Side-chain edits at the interface of an antibody Fv with a DUF2492 family protein

The starting design is an antibody Fv, made of a VH and a VL domain, which finds no well-defined position on its target, a DUF2492 family protein. Every structure and binding outcome described here is predicted by computation, and none is measured.

Target sequence: MSQSVHGHEVMEMMLAQGGQFTRASLKQAMAKRFGAEARFHTCSASEMDAEALIDFLAARGKFIDSAEGFQTRADKICNHG

Starting design: VH: EVQLVESGGGLIQPGGSLRLSCAASGLTSDFYLMSWVRQAPGKGLEWVSVILQSGQTYYADSVKGRFTISRDNSKNTLYLQMNSLRAEDTAVYYCAREKNGDISWGQGTLVTVSS VL: DIQMTQSPSSLSASVGDRVTITCQASQDISDDLNWYQQKPGKAPKLLIYDATTLQTGVPSRFSGSGSGTDFTFTISSLQPEDIATYYCQQAATFKTTFGQGTRLEIK

A model of the two together, with the target as the first chain:
């Protein structure tokens, strides 16, 4: 059945693809990888769409900004550990 | 530098309604959260509500169903509509903007709910 | 929801003393824990984020430690200007929550 995608999977996808993202390119990558209708969560989270997850991660310091866009901070991936 | 100025506080009777505004300047980033945090006199900080850049909203249980957070992007203004006010809603209300782990705060506006 | 239990609720110390404040989360929040200073009539000021990282411009006498559920905030040598109330905040969720606060006074 349709299930929520953990935010750490999004951050792992970002690291695996490499390079830099914009809000639009990350949303597109998430739709491509997880489906346009995918829902997302974090360690303590509510169900989120892709835009909400991106906003949460960005606001809570999970991204490193650059002139070309942003990439996730590998040390900030939330998991069982 | 982000500047946040709250307004609209005042004295209101229980059961009444009040709308707070937060005028923001210096918001040039694509990614941030805007929130309301309140502090009752002599008490600690209590998160009230957040609106995401996407427009999605979340509320503390103590205000859910009574308060509505909203934003007018053309005016760079955040709002908090407060309905069915209770004495325990008396507080200084702060507007806050959160980006990349950093938080900018306004000066606060006082709401007093008293009969 | 994640509850943050902060202690002590108040303390009094002398200039030069080492001051320690603790914060306990009701569930694992990793290092998503912030510390704030608030002086009377002012908005809170972020001192430490991600449990241990000092915000730019914050004096090095302030430090934070811990992860998971147990966190500690330390002032290594108390100064007169450190009179304030201090708060922890979990930032692991949208519904961020604060500790009850610790009122610090100079005796």
């Amino acid at each position: 059945m349709s299930q929520s995608v953990h935010g750490h999977e999004v951050m792992e996808m970002m690291l695996a693809q490499g390079g830099q993202f914009t809000r639009a390119s990350l949303k597109q990558a998430m739709a491509k990888r997880f489906g346009a209708e995918a829902r997302f969560h974090t360690c303590s989270a509510s169900e989120m769409d892709a835009e909400a997850l991106i906003d949460f991660l960005a606001a809570r310091g999970k991204f490193i900004d650059s002139a070309e866009g942003f990439q996730t901070r590998a040390d900030k991936i939330c998991n069982h550990g | 530098e982000v500047q946040l100025v709250e307004s609209g506080g005042g004295l209101i009777q229980p059961g009444g309604s009040l709308r707070l505004s937060c005028a923001a300047s210096g918001l040039t980033s694509d990614f941030y959260l805007m929130s309301w945090v309140r502090q009752a006199p002599g008490k600690g900080l209590e998160w009230v509500s957040v609106i995401l850049q996407s427009g999605q909203t979340y509320y503390a249980d103590s205000v859910k169903g009574r308060f509505t957070i909203s934003r007018d992007n053309s005016k760079n203004t955040l709002y908090l509509q407060m309905n069915s006010l209770r004495a325990e809603d008396t507080a200084v209300y702060y507007c806050a903007r959160e980006k990349n782990g950093d938080i900018s705060w306004g000066q606060g506006t006082l709401v007093t709910v008293s009969s | 929801d994640i509850q943050m239990t902060q202690s002590p609720s108040s303390l009094s110390a002398s200039v030069g003393d080492r001051v320690t404040i603790t914060c306990q989360a009701s569930q694992d929040i990793s290092d998503d824990l912030n510390w704030y200073q608030q002086k009377p009539g002012k908005a809170p000021k972020l001192l430490i984020y991600d449990a241990t990282t000092l915000q730019t411009g914050v004096p090095s006498r302030f430090s934070g430690s811990g992860s998971g559920t147990d966190f500690t905030f330390t002032i290594s040598s108390l100064q007169p200007e450190d009179i304030a109330t201090y708060y922890c905040q979990q930032a692991a969720t949208f519904k961020t929550t604060f500790g009850q606060g610790t009122r610090l006074e100079i005796k």

Residues are numbered sequentially along each chain, without an antibody numbering scheme. Binder residues are marked VH or VL, and their complementarity-determining loops are abbreviated CDR. Each mutant is made from, and compared with, the best design so far.

(1) The first mutant combines VH leucine 33 to arginine in CDR-H1, VH asparagine 100 to serine in CDR-H3 and VL phenylalanine 94 to tryptophan in CDR-L3. With the starting design unplaced, none of the old residues has an identifiable partner. The mutant is a poorer predicted binder and is set aside. Its placement is also uncertain, so contacts cannot explain the loss.

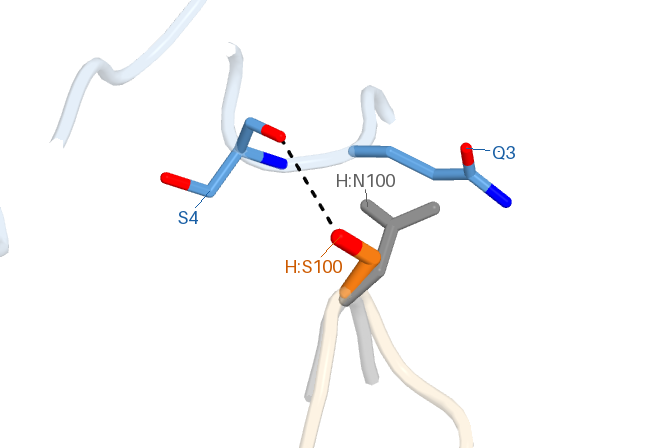
VH asparagine 100 to serine near target Gln3 and Ser4, with the old binder laid onto the new pose, the old side chain gray, the new one orange and target residues blue. These views use one predicted model apiece and draw its polar contacts as dashes; the discussion ignores those that don't recur across predictions.

(2) The single edit VH leucine 33 to asparagine replaces a hydrophobic side chain with a polar amide of similar size. Predicted affinity falls. No reliable interface emerges, although the result suggests that the hydrophobic character or shape of leucine is useful here.

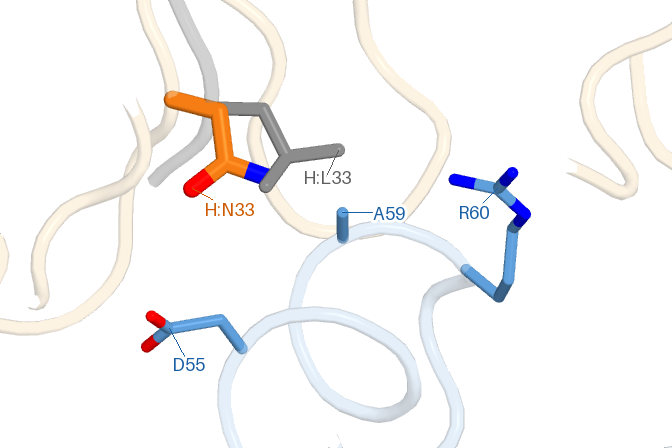
VH leucine 33 to asparagine, with target Asp55, Ala59 and Arg60.

(3) VH leucine 52 to glutamate and VH tyrosine 58 to valine add a negative charge to CDR-H2 and remove an aromatic ring, while VH asparagine 100 to serine shortens a side chain in CDR-H3. The combination is computed to be unfavorable. The Fv remains unsettled on the target, and the effects of the three edits cannot be separated.

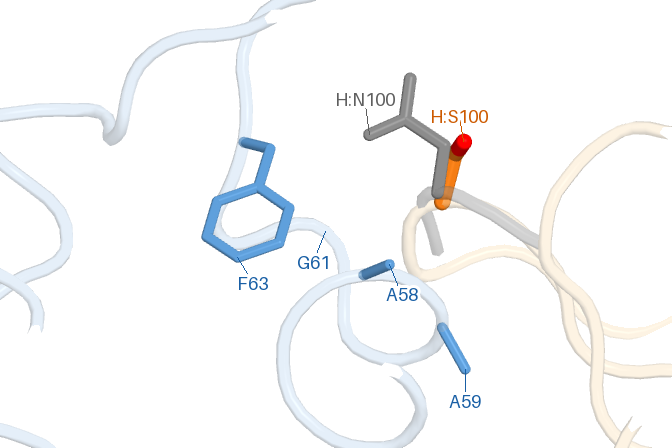
VH asparagine 100 to serine, with target Ala58, Ala59, Gly61 and Phe63.

(4) VH asparagine 100 to threonine, made alone, exchanges the amide for a small, branched side chain bearing a hydroxyl. Predicted binding is weaker, with no dependable contacts to show why.

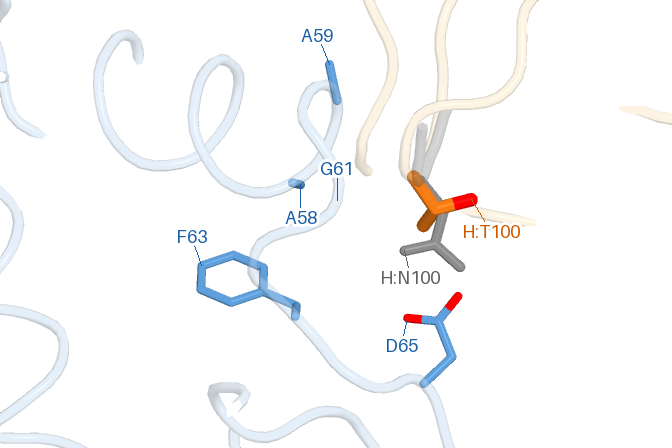
VH asparagine 100 to threonine, with target Ala58, Ala59, Gly61, Phe63 and Asp65.

(5) VH lysine 99 to arginine conserves a charge in CDR-H3, while VL alanine 92 to valine and VL threonine 93 to arginine make CDR-L3 bulkier and more positive. This mutant is predicted to bind more weakly. Its position is too uncertain to reveal a cause, and the starting design remains the best design so far.

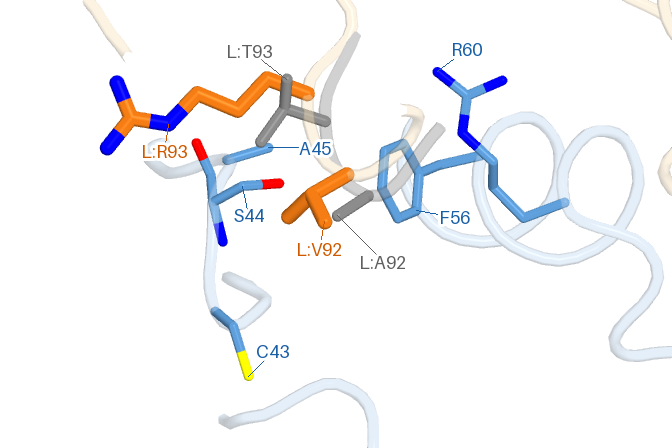
VL threonine 93 to arginine and VL alanine 92 to valine, with target Cys43, Ser44, Ala45, Phe56 and Arg60.

(6) VL alanine 91 to leucine enlarges a nonpolar CDR-L3 residue that has no assignable partner in the starting design. Predicted affinity is essentially unchanged, and the edit is not kept. The leucine does have defined contacts, lying against target Arg60 and sharing a backbone hydrogen bond with it, but they bring no clear advantage.

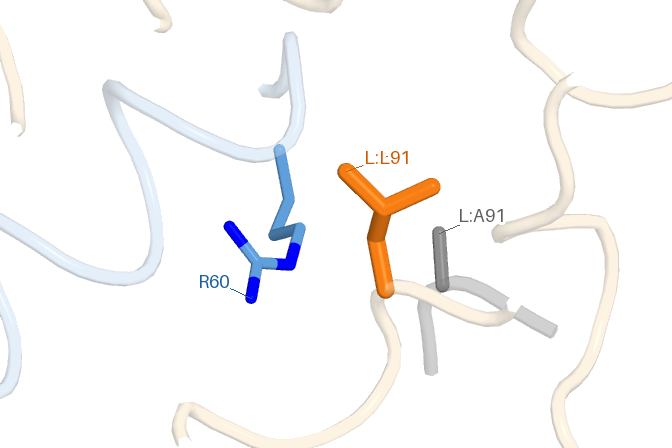
VL alanine 91 to leucine beside target Arg60.

(7) VH leucine 33 to arginine now appears on its own, placing a long, charged side chain in CDR-H1. The result is a poorer predicted binder, still without a settled orientation. Since both asparagine and arginine fare worse than leucine, this position probably prefers a nonpolar residue.

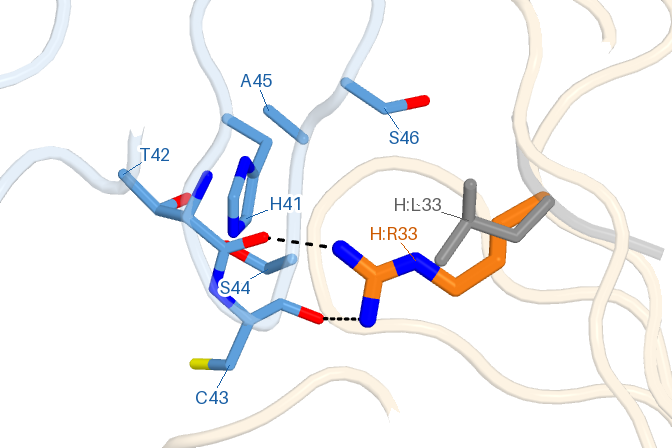
VH leucine 33 to arginine, with the old binder laid onto the new pose and target His41 through Ser46 drawn.

(8) VH phenylalanine 31 to serine and VH leucine 33 to proline in CDR-H1 accompany VH lysine 99 to serine in CDR-H3. Predicted affinity falls, and no trustworthy contacts appear. The serines offer less surface to bury and proline restricts the backbone, but either explanation is conjecture.

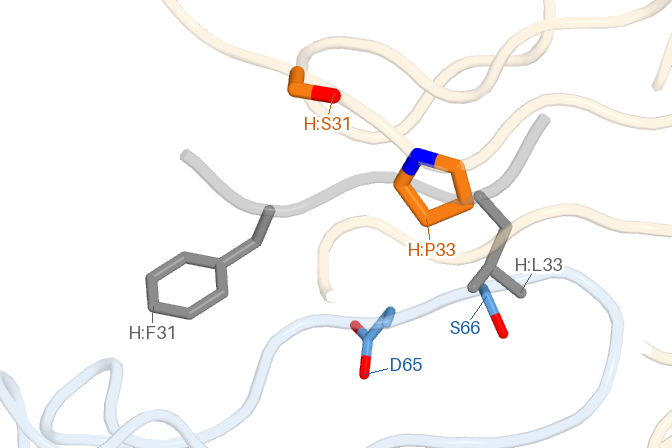
VH phenylalanine 31 to serine and VH leucine 33 to proline near target Asp65 and Ser66, with the old binder laid onto the new pose.

(9) VH tyrosine 32 to asparagine in CDR-H1 is combined with VL threonine 93 to isoleucine and VL phenylalanine 94 to lysine in CDR-L3. Predicted binding stays about level, so the starting design is retained. Neither design is reliably placed, and the apparent tolerance for losing two aromatic rings therefore says little about their value in a formed interface.

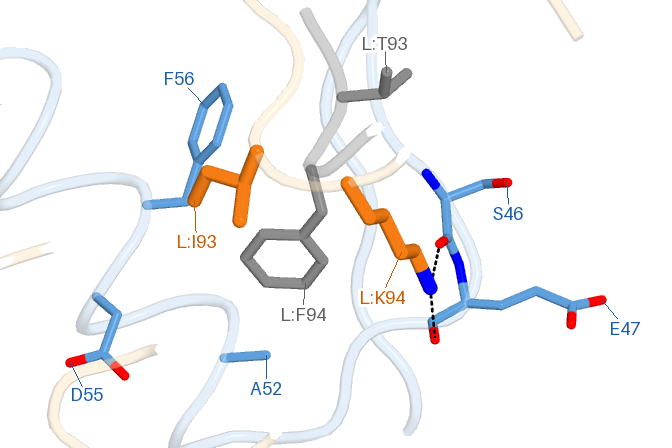
VL phenylalanine 94 to lysine and VL threonine 93 to isoleucine near target Ser46, Glu47, Ala52, Asp55 and Phe56, with the old binder laid onto the new pose.

(10) VH glutamate 98 to tyrosine replaces an acidic CDR-H3 residue, whose partners are undefined, with a neutral aromatic one. The edit is computed to be unfavorable and is dropped. Either the lost charge or the added bulk could be responsible, and the uncertain structure cannot distinguish them.

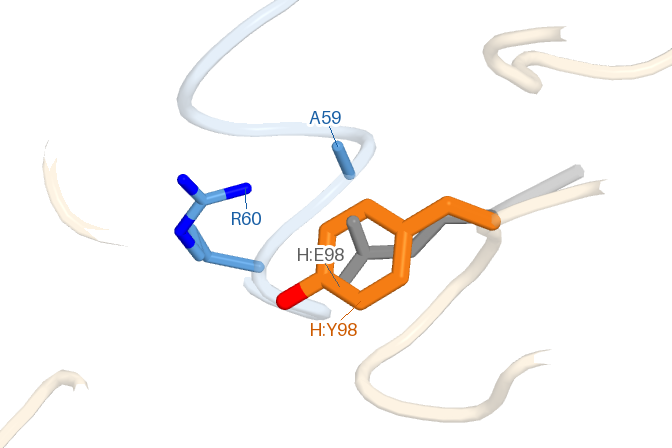
VH glutamate 98 to tyrosine, with target Ala59 and Arg60.

(11) VH phenylalanine 31 to isoleucine, VH lysine 99 to tyrosine and VH asparagine 100 to phenylalanine take one ring out of CDR-H1 and put two into CDR-H3. None of the old residues has established contacts. Predicted binding is far stronger, and all three edits are carried forward. The Fv now adopts a definite position. VH Ile31 rests against target Ala58 and Phe70, and VH Tyr99 hydrogen-bonds to target Asp65. VH Phe100 forms a hydrogen bond from its main chain to that of target Ala58, and nestles among target Ala58, Phe63, Ile64, Asp65 and Phe70. This largely hydrophobic patch, where helix meets strand, plausibly suits a phenyl ring better than the small, polar asparagine, serine or threonine. Because the edits arrive together, however, none can be given the credit alone.

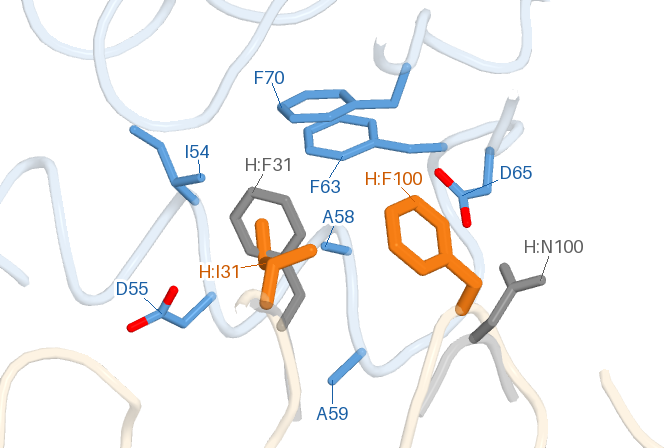
VH asparagine 100 to phenylalanine and VH phenylalanine 31 to isoleucine, with target residues including Ala58, Phe63, Asp65 and Phe70.

(12) VL threonine 93 to leucine alters a residue that touches target Ser44 and has a backbone hydrogen bond with target Arg60. There is no appreciable change in predicted affinity, and threonine stays. Leucine preserves both interactions and also reaches target Ala45, but the extra contact with this target loop appears to be worth little.

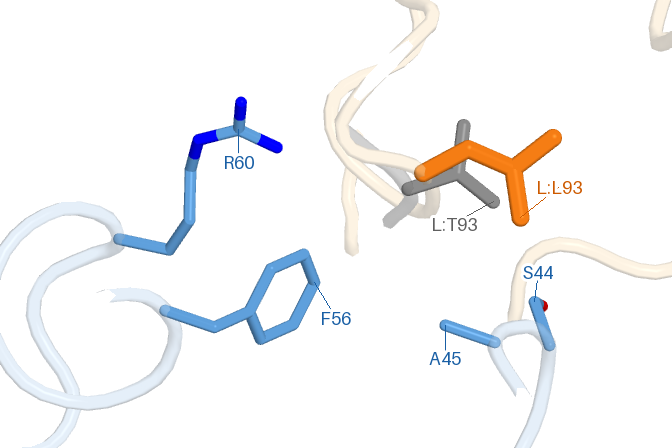
VL threonine 93 to leucine, with target Ser44, Ala45, Phe56 and Arg60.

(13) This mutant joins VH serine 54 to arginine in CDR-H2 with VL alanine 92 to proline and VL phenylalanine 94 to tyrosine in CDR-L3. The serine lies against target Glu51, the alanine only grazes target Thr42, Ser44, Ala45, Phe56 and Arg60, and the phenylalanine leans on target Met48 and Phe56. The mutant is a far poorer predicted binder and is discarded. It also loses its defined position on the target. Arginine may be too large, proline may distort the loop, or the tyrosine hydroxyl may sit badly among hydrophobic neighbors; these possibilities are not separated.

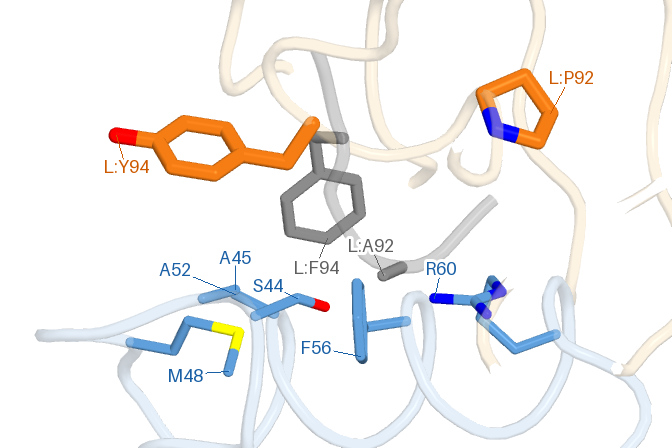
VL phenylalanine 94 to tyrosine and VL alanine 92 to proline, with target residues including Ser44, Met48, Phe56 and Arg60.

(14) VL alanine 91 to leucine returns in the new background, where the alanine touches target Arg60 and shares a backbone hydrogen bond with it. Predicted binding is about as strong as before, and alanine is retained. Leucine makes the same interactions, while a contact between VL Asp50 and target Lys76 disappears. A larger side chain seems to add nothing to what alanine already provides.

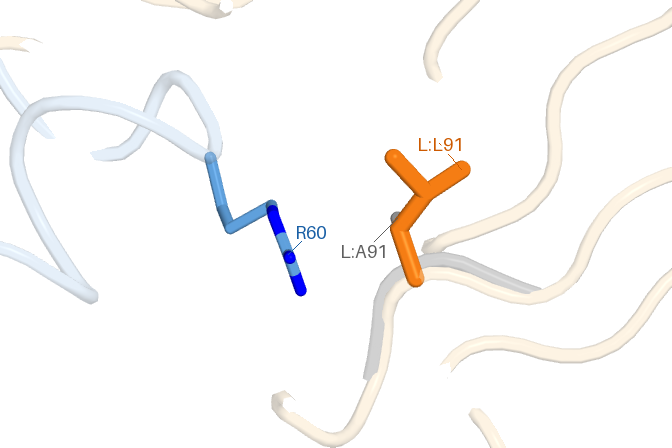
VL alanine 91 to leucine, shown with target Arg60.

(15) VH isoleucine 31 to tryptophan puts a large indole ring in place of the side chain that meets target Ala58 and Phe70. Predicted affinity rises, making this mutant the best design so far. The tryptophan itself has no persistent contact with the target, but its neighbor VH Tyr32 gains contacts with target Arg23, Asp55 and Ala58. The benefit may thus be indirect, arising from a shift in how CDR-H1 sits.

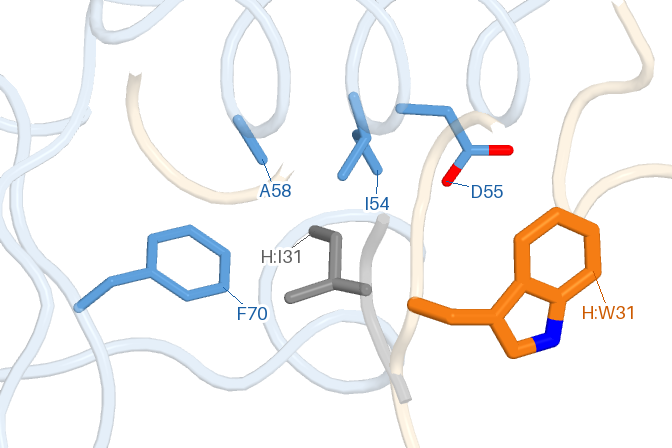
VH isoleucine 31 to tryptophan, with target Ile54, Asp55, Ala58 and Phe70.

(16) VH tyrosine 32 to arginine replaces the ring that now lies across target Arg23, Asp55, Ala58 and Ala59. The mutant is predicted to bind much more weakly, and tyrosine is kept. The arginine finds no lasting partner. Although VH Trp31 now meets target Arg23 and Ala58, contacts are lost between VH Asp30 and target Arg23, VH Glu98 and target Arg60, and VH Phe100 and target Ile64. A flat ring probably fits this helical surface better than a flexible cation, which target Arg23 may repel despite the nearby aspartate.

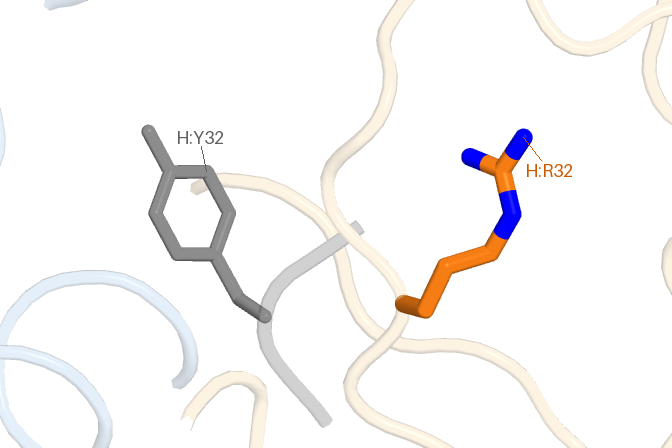
VH tyrosine 32 to arginine, with the old binder laid onto the new pose and no target residue close enough to be drawn.

(17) VL aspartate 32 to tyrosine changes a CDR-L1 residue that forms a salt bridge with target Lys62. The edit is computed to be favorable and is adopted. The tyrosine settles against target Phe56, Arg60 and Lys62. Elsewhere, VL Asp28 and VL Ser30 gain contact with target Cys43, and VL Phe94 with target Ala52, whereas VH Asp30 parts from target Arg23, and VH Tyr32 from target Arg23 and Ala59. Covering an aromatic ring and the hydrocarbon stems of two basic residues apparently outweighs the lost ion pair, perhaps because VL Asp31 and VL Asp50 also supply salt bridges to target Lys62.

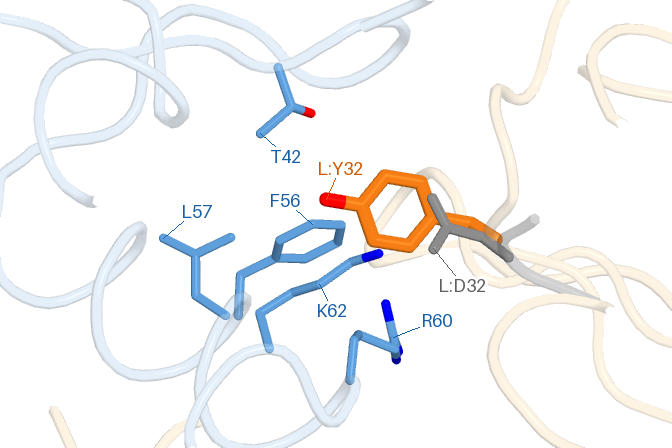
VL aspartate 32 to tyrosine, with target Thr42, Phe56, Leu57, Arg60 and Lys62.

Mutant 17 is the best design overall and a far better predicted binder than the starting design, with a confidently modelled interface. It differs from the start in carrying VH Trp31, VH Tyr99, VH Phe100 and VL Tyr32.

Final design: VH: EVQLVESGGGLIQPGGSLRLSCAASGLTSDWYLMSWVRQAPGKGLEWVSVILQSGQTYYADSVKGRFTISRDNSKNTLYLQMNSLRAEDTAVYYCAREYFGDISWGQGTLVTVSS VL: DIQMTQSPSSLSASVGDRVTITCQASQDISDYLNWYQQKPGKAPKLLIYDATTLQTGVPSRFSGSGSGTDFTFTISSLQPEDIATYYCQQAATFKTTFGQGTRLEIK

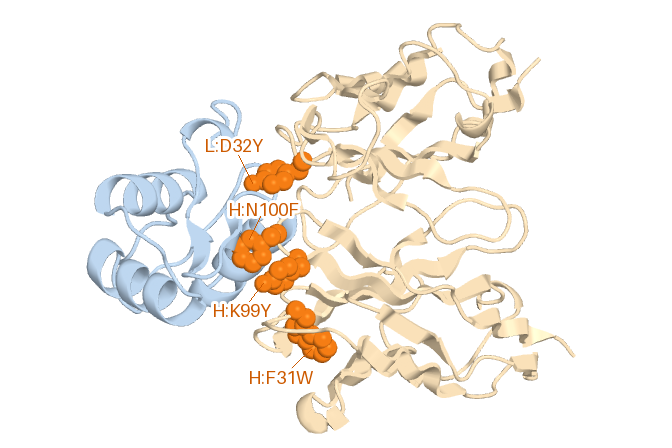
The whole final complex, with the target pale blue, the binder pale orange and the side chains that differ from the start as orange spheres.

The predictions favor a binder that covers the target's helical surface from Glu51 to Arg60, and its flanks, with aromatic and other nonpolar side chains. VH Phe100 occupies the patch around target Ala58, Phe63 and Phe70, and VH Tyr99 offers a hydrogen bond to target Asp65, though their separate contributions are untested. VH Tyr32 and VH Leu33 lie along the helix near target Asp55, while VL Tyr32 and VL Phe94 both meet target Phe56. Tryptophan is preferred to isoleucine at VH position 31, apparently through its effect on the loop.

Polar interactions complete the modelled site. VH Glu98 pairs with target Arg60, which also shares backbone hydrogen bonds with VL Ala91 and VL Thr93, and acidic VL residues balance target Lys62. Leucine at VL position 91 or 93 brings no predicted gain. The predictions disfavor arginine at VH position 32, arginine or asparagine at VH position 33, tyrosine at VH position 98 and threonine at VH position 100, as well as the combination of VH Arg54, VL Pro92 and VL Tyr94. On the whole, they favor well-placed rings on the target's nonpolar surfaces, with acidic partners preserved for target Arg60 and Lys62.